The target is antibiotic biosynthesis monooxygenase from Acidovorax sp.

Target sequence: MPANHAKTHRATARFRIDKFAAPTPAVDEFVAQMKHLQTTLQAQPGCTHAAVLTDLGGPGRFNVLTWVEWQDQASVDAAAAVMQKQFASSGFDPKAFMQRLGVDGDLGVYAAV

Starting minibinder sequence: SPLKALKEFVNKAKPENLEDLKEAMKEFKKLAEEGRKKIKDPKERKEYEEAAAKQKRMLRNDFIMRGLYKPGDEEFLRENQ

Co-folded model of the target and the binder:
Amino acid sequence: MPANHAKTHRATARFRIDKFAAPTPAVDEFVAQMKHLQTTLQAQPGCTHAAVLTDLGGPGRFNVLTWVEWQDQASVDAAAAVMQKQFASSGFDPKAFMQRLGVDGDLGVYAAV
Amino acid sequence: SPLKALKEFVNKAKPENLEDLKEAMKEFKKLAEEGRKKIKDPKERKEYEEAAAKQKRMLRNDFIMRGLYKPGDEEFLRENQ
């Protein structure tokens, strides 16, 4: 029963995986902000994992990756609503932040196959 | 300048749903092409096109980072429009 439930749960799991190209002078500030945002996400119902990762000098152009796993789509949607309210109340603007630091990105949400 | 106009448009844009984003992308593409036509030098035009592409990604990425993306939206978000 647990193995079958886990396989069913994995079919509903969602993965928010964002890849960023951060200029070297911006890396420390960018990583700190991403860790800060993940603190809120990790506290949300349905978050099953979160990590901020850095490139070890590989050939790809992205040097920072953020990874957040969710139990299901409803958990993703509820967490997004919480984050939108937090952005509004704190005045954090992701577009302005990324433009100031010169960060480019490839952001997405995935399901397991 | 044409690039400054694009940056100002992207900075002011606040799409709240997919339809808003579609309208913003349509207007962005119009402004980007108008600006491109004003640039005669091939090197400057290529630099403009690269900077404009980054601004287009910024508009898309902001929408996704704000959590407005929903399953089913991916075709539009991936497609070049």

All structures and effects described here come from computation, and none has been measured in an experiment.

Step 1 swaps A to L at position 51, in the binder's third helix, and predicted binding is unchanged. Neither alanine nor leucine keeps up a contact with the target, so the added hydrophobic surface appears to have no partner there. The starting design remains the reference, meaning the best design so far, on which each new swap is made and against which it is judged.

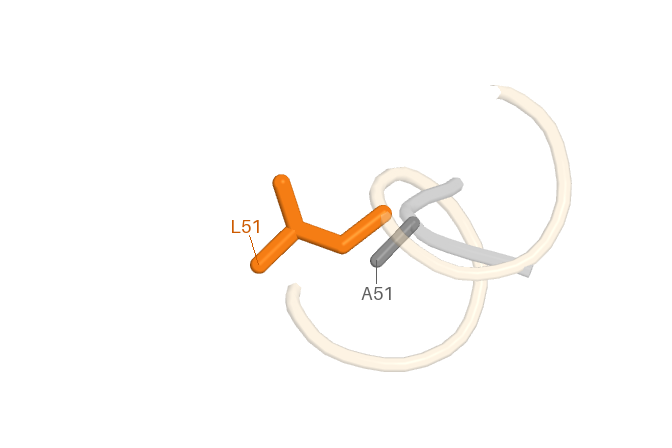
A to L at binder position 51, with the old side chain in gray and the new one in orange; target residues, blue in these close-ups, are too distant to appear here. Each close-up shows one of several predicted models, with close polar atoms joined by dashes; the description keeps to bonds found in a majority of the models.

Step 2 swaps K to H at position 54, also in helix 3, and has no appreciable effect on predicted binding. The lysine rests against target D104 and donates a hydrogen bond to the backbone of target G102. Histidine keeps the contact with D104 but gives up the hydrogen bond, which suggests that this bond contributes little. The swap is not kept.

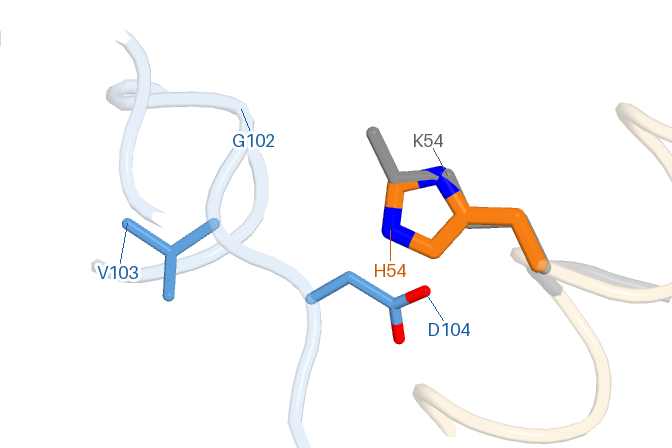
K to H at binder position 54, beside target G102, V103 and D104.

Step 3 combines K to M at position 54 with I to L at position 64, both in helix 3, for a predicted gain. Methionine cannot make the lysine's hydrogen bond, but its flexible, uncharged side chain lies along target G102, V103 and D104. Leucine 64 does what isoleucine did, touching target L107 and bonding through its backbone to target R16. Elsewhere, binder M65 loses contact with target F20. The broader packing at position 54 is a plausible source of the gain, although neither swap is tested alone. Both enter the reference.

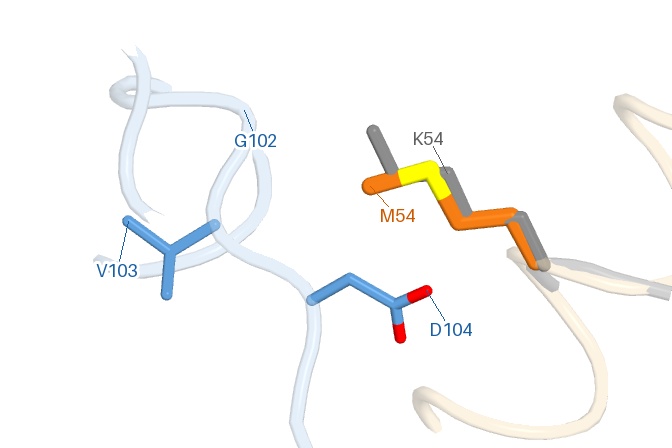
K to M at binder position 54, with target G102, V103 and D104.

Step 4, N to T at position 61 in helix 3, is predicted to weaken binding. Like asparagine, threonine hydrogen-bonds to the backbone of target G105 and sits against target L107, and it also reaches target M98. However, the neighboring binder residue D62 loses its hydrogen bond to the backbone of target K95. Threonine branches close to the main chain and is often awkward in a helix, so a small local distortion may outweigh the added contact. The reference keeps N61.

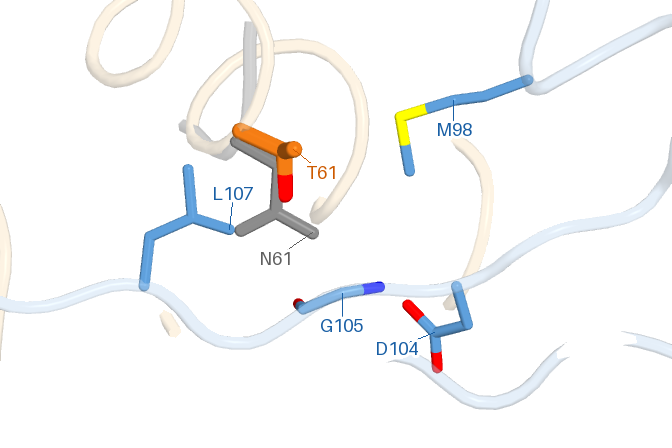
N to T at binder position 61, among target M98, D104, G105 and L107.

In step 5 the swap is M to W at position 65, in helix 3, and predicted binding stays about level. Methionine meets a hydrophobic patch formed by target M34, P94 and L107. Tryptophan retains these partners, extends to target F20, L37, F87 and M98, and bonds through its backbone to target Q84. Binder R66 also comes to rest on Q84, while binder D62 loses its bond to the backbone of target K95. The patch seems to accept a large ring, but the cost of fitting it may cancel the benefit. More contact does not by itself make a better design, and M65 stays.

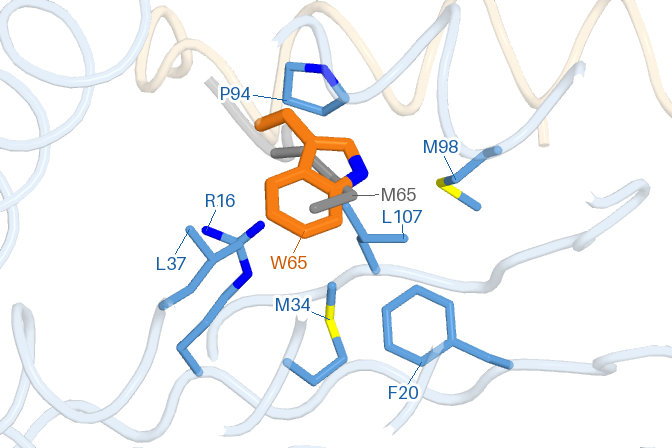
M to W at binder position 65, with target residues including F20, M34, L37, P94, M98 and L107.

Step 6 pairs A to K at position 13, in the loop after helix 1, with D to R at position 62, in helix 3. The result is a large predicted loss. In the reference, both binder residues engage target K95: A13 through a backbone hydrogen bond, and D62 through a salt bridge, packing and a hydrogen bond to the lysine's backbone. The variant cannot be placed on the target with confidence, so its contacts are unknown. Adding positive charges around a target lysine is a likely problem, even though removing D62 might relieve repulsion from target D93. The two effects cannot be separated, and both swaps are dropped.

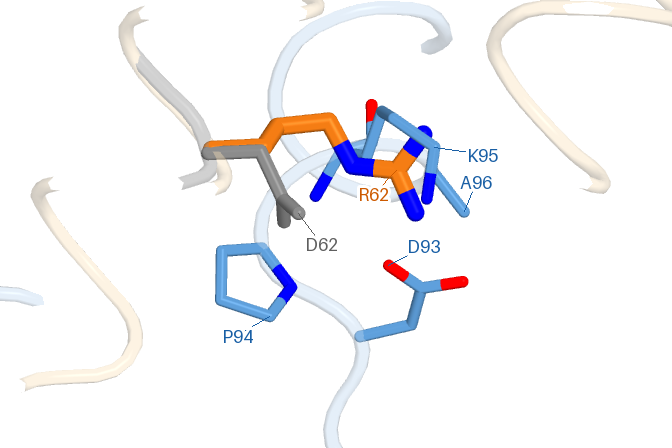
D to R at binder position 62, with the variant overlaid on the reference pose near target D93, P94, K95 and A96.

Step 7 makes two swaps, A to L at position 24 in helix 2 and E to A at position 47 in helix 3, and is predicted to strengthen binding. Neither position has a lasting contact with the target before or after. At the interface, binder D62 loses its salt bridge to target K95, so the contacts do not explain the gain. An effect on the binder's own fold is possible, since leucine and alanine both suit helices. The pair is carried forward as the new reference.

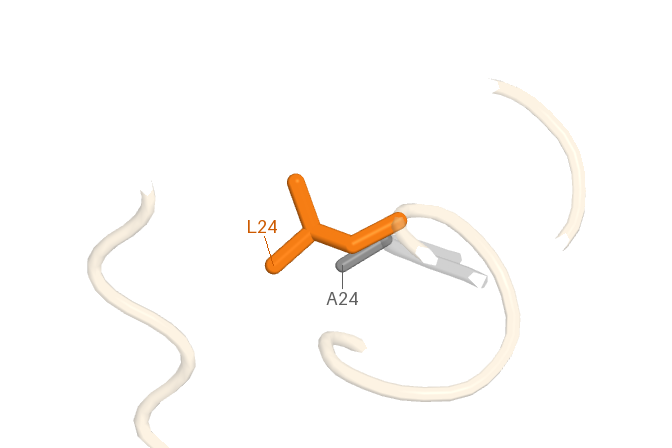
A to L at binder position 24, with no target residue near enough to show.

Step 8 swaps M to W at position 58 and R to E at position 66, both in helix 3. Predicted binding is greatly reduced. M58 lies against target M98 and Q99; tryptophan keeps M98 but shifts toward target V103 and D104, bonding to the V103 backbone. Binder M54 loses its packing with target G102 and V103, perhaps crowded out by the ring.

At position 66, arginine packs against target F87 and P94, forms a salt bridge with target D93 and bonds through its backbone to target Q84. Glutamate is left with only a hydrogen bond to Q84. Around target K95, binder V10 gains a backbone bond and D62 regains its salt bridge, while N11 loses its backbone bond. Either the bulk or the charge reversal could be responsible, and neither swap is kept.

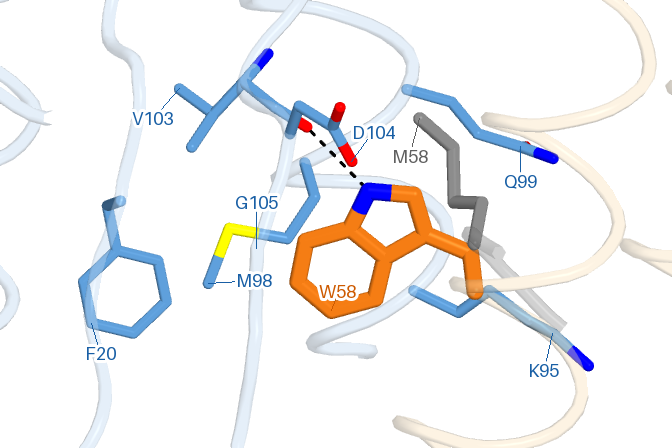
M to W at binder position 58, with target residues including M98, Q99, V103 and D104.

Step 9 joins N to D at position 11, in helix 1, with N to Y at position 61, in helix 3, and leaves predicted binding essentially unchanged. Aspartate 11 preserves the backbone bond to target K95 but brings a negative charge near target D93. Tyrosine 61 trades the bond to the target G105 backbone for one to target D18, and spreads over target F20, M98, G105, D106 and L107.

Binder R60 gains a salt bridge to target D106, and binder V10 a backbone bond to target K95. Binder D62 is no longer close to target D93 but loses its bond to the K95 backbone, and binder L64 loses its bond to target R16. Favorable and unfavorable changes may be cancelling. The reference stands.

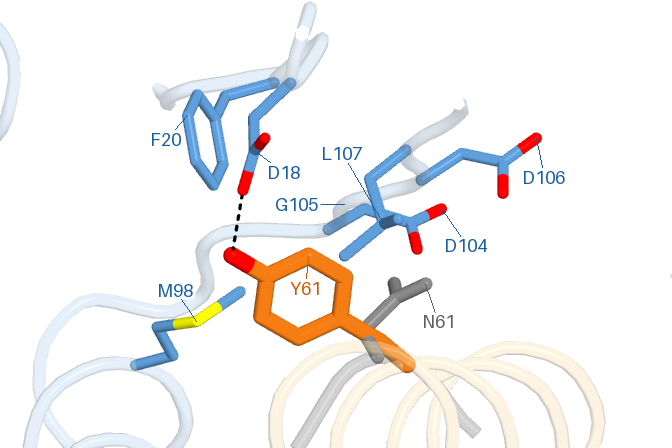
N to Y at binder position 61, with target residues including D18, F20, M98, G105 and L107.

Step 10, E to Q at position 27 in helix 2, is predicted to be neutral for binding. Neither side chain engages the target steadily, so removing this charge probably matters little to the interface. Binder N11 loses its backbone bond to target K95 at no evident cost. The swap is set aside.

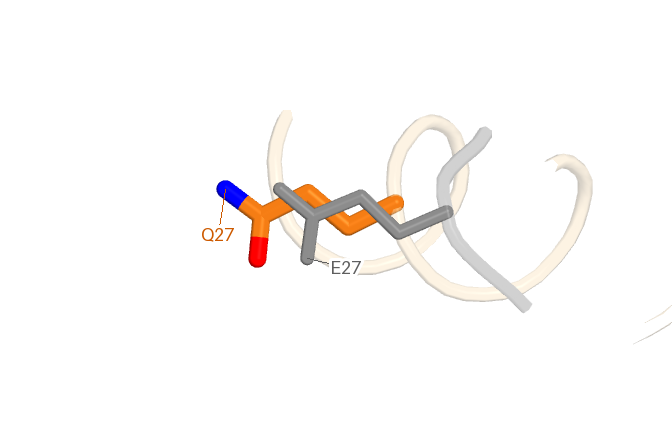
E to Q at binder position 27, too far from the target for any of its residues to be drawn.

Step 11 alters the loop after helix 3, with G to T at position 67 and P to N at position 71, and is predicted to impair binding severely. The glycine backbone hydrogen-bonds to target Q84, whereas threonine only grazes target A80 and Q84. Proline rests on target Q73, whereas asparagine finds no stable partner. Binder L68 picks up target A79 and A80, but farther away binder K7 loses its backbone bond to target Q99, and binder M54 parts from target G102 and V103. Glycine permits unusual backbone angles and proline restricts them, so replacing both may reshape the loop and shift how the binder sits. Both swaps are discarded.

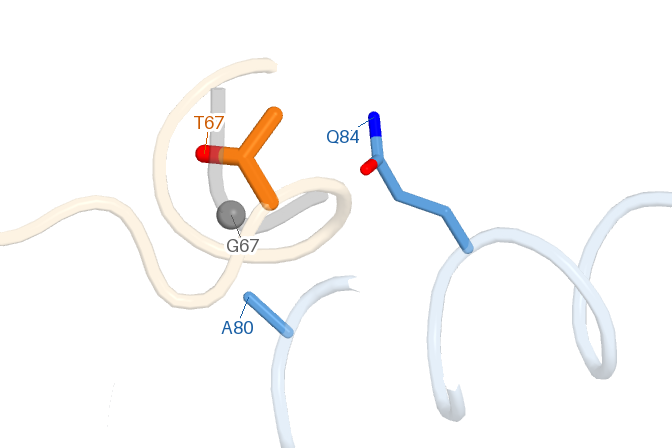
G to T at binder position 67, next to target A80 and Q84.

With step 12, Y to F at position 69 in the same loop, predicted binding is unchanged. Either ring lies against target V109, suggesting that the tyrosine hydroxyl is dispensable. Binder R60 gains a hydrogen bond to the backbone of target L107, without a clear benefit. The reference retains Y69.

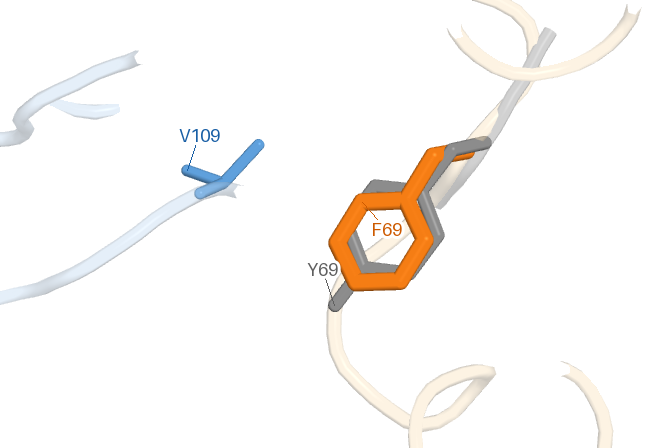
Y to F at binder position 69, beside target V109.

Step 13 swaps K to R at position 12, in helix 1, and L to F at position 64, in helix 3, giving a predicted loss. Lysine and arginine alike only brush target K95. Phenylalanine keeps the leucine's contact with target L107 and adds packing with target R16 and G108, but the backbone bond to R16 disappears, and binder M65 loses touch with target M34. That backbone bond also disappears in step 9 without a net loss, so it may not be the whole explanation. The ring may disturb the neighboring hydrophobic fit, though its effect is not isolated. Neither swap is adopted.

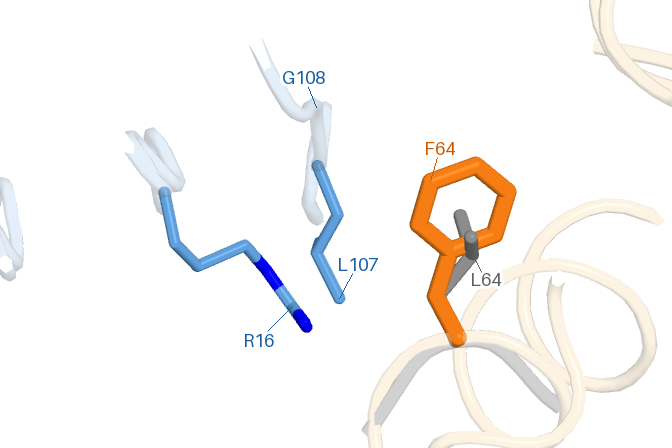
L to F at binder position 64, with target R16, L107 and G108.

Step 14 tests R to Q at position 66 on its own, and predicted binding is reduced. Glutamine preserves the backbone bond to target Q84 and the packing against target F87 and P94. What it lacks is the salt bridge to target D93. The inference is that the positive charge is useful here despite the nearby target K95, which also fits the large predicted loss when glutamate occupies this position in step 8. R66 stays.

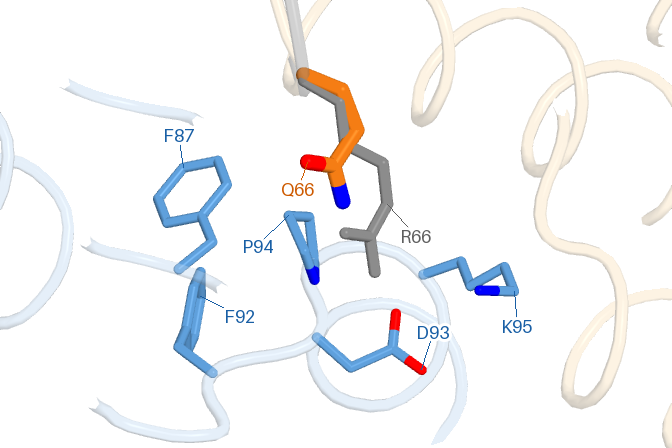
R to Q at binder position 66, near target F87, F92, D93, P94 and K95.

Step 15 combines R to Y at position 57, in helix 3, with L to M at position 68, in the following loop, and is predicted to weaken binding sharply. Binder R57 lies against target D104 and forms a salt bridge with it, although the positive target R61 is close by. Binder L68 has only a glancing contact with target Q84. No reliable bound arrangement emerges for the variant. Removal of the salt bridge is the more obvious suspect, but the loop swap may contribute. The reference is unaltered.

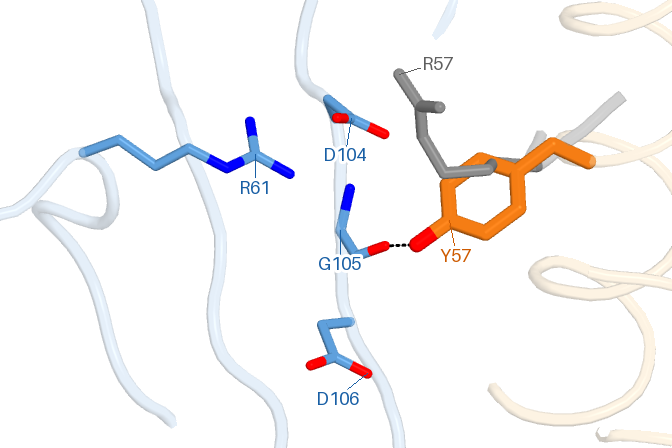
R to Y at binder position 57, with target R61, D104, G105 and D106.

Step 16, M to L at position 65, brings a predicted loss. Leucine still touches target P94 and L107 but no longer reaches target M34. Binder K7 and N11 lose their backbone bonds to target Q99 and K95, respectively, and binder M54 loses target V103, although binder D62 recovers its salt bridge to K95. Both methionine and tryptophan reach M34 and fare similarly, so this site appears to need reach as well as hydrophobicity. The reference keeps M65.

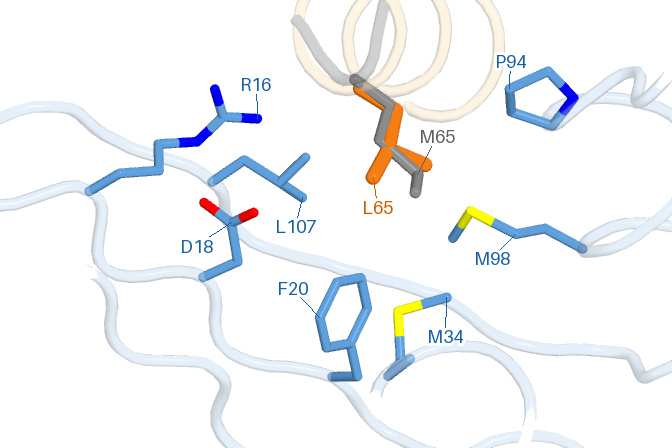
M to L at binder position 65, with target residues including F20, M34, P94, M98 and L107.

Step 17 swaps P to F at position 15, in the loop after helix 1, and is predicted to improve binding. Neither residue holds a contact with the target. Elsewhere, binder D62 gains packing against target P94, and binder M58 loses contact with target M98. These shifts do not clearly account for the gain, which may arise indirectly from a change in the loop's shape. The swap joins the reference.

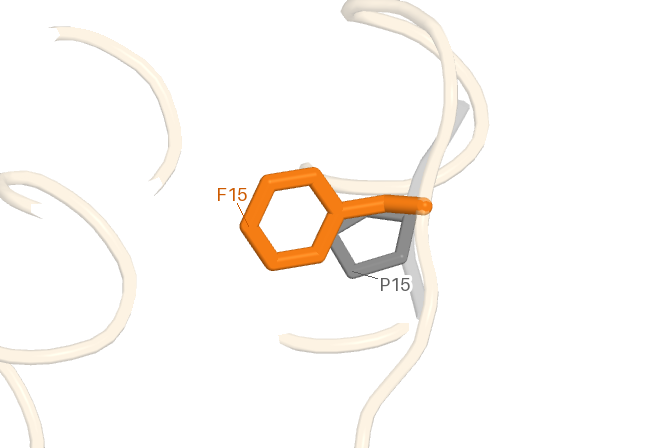
P to F at binder position 15, with no target residue within drawing range.

The best design overall is the one from step 17, a large predicted gain over the start. It carries P to F at position 15, A to L at position 24, E to A at position 47, K to M at position 54 and I to L at position 64, and its interface is modelled with confidence.

Final sequence: SPLKALKEFVNKAKFENLEDLKELMKEFKKLAEEGRKKIKDPKERKAYEEAAAMQKRMLRNDFLMRGLYKPGDEEFLRENQ

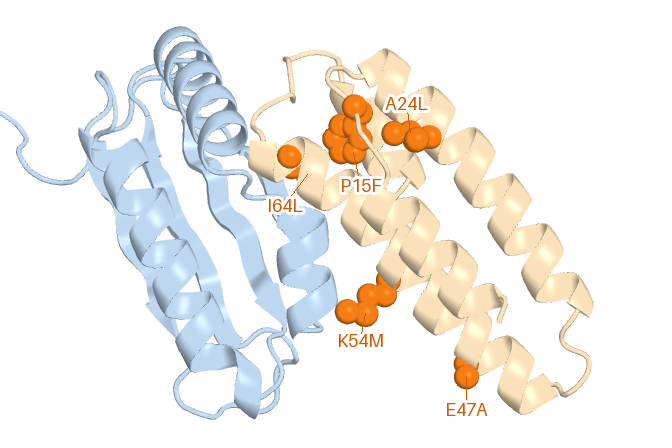
The whole final complex, with the target in pale blue, the binder in pale orange and the side chains that differ from the start as orange spheres.

The predictions favor a binder whose third helix carries most of the interface, with hydrophobic side chains flanked by charged ones. Binder position 65 wants a long nonpolar residue that reaches target M34 in the patch it forms with F20, P94 and L107; methionine suffices, and tryptophan is tolerated. Methionine at binder position 54, along target G102 to D104, is favored together with leucine at 64, against target L107. Binder M58 rests on target Q99, and binder N61 bonds to the target G105 backbone, with tyrosine tolerated there in the one pairing tried. Arginine is favored at binder position 66, facing target D93, and probably at 57, facing target D104.

Around this core, the best model holds target K95 with binder V10, D62 and the backbones of N11 and A13, and target Q99 with binder Q55 and the K7 backbone. Either tyrosine or phenylalanine at binder position 69 covers target V109. Positions away from the interface also deserve testing, since they can yield predicted gains without touching the target.

The predictions disfavor threonine at binder position 61, leucine at 65 and loss of the positive charge at 66. On the weaker evidence of paired swaps, they also argue against new positive charges around target K95, bulky rings at binder positions 57, 58 and 64, and replacing the glycine and proline of the loop after helix 3.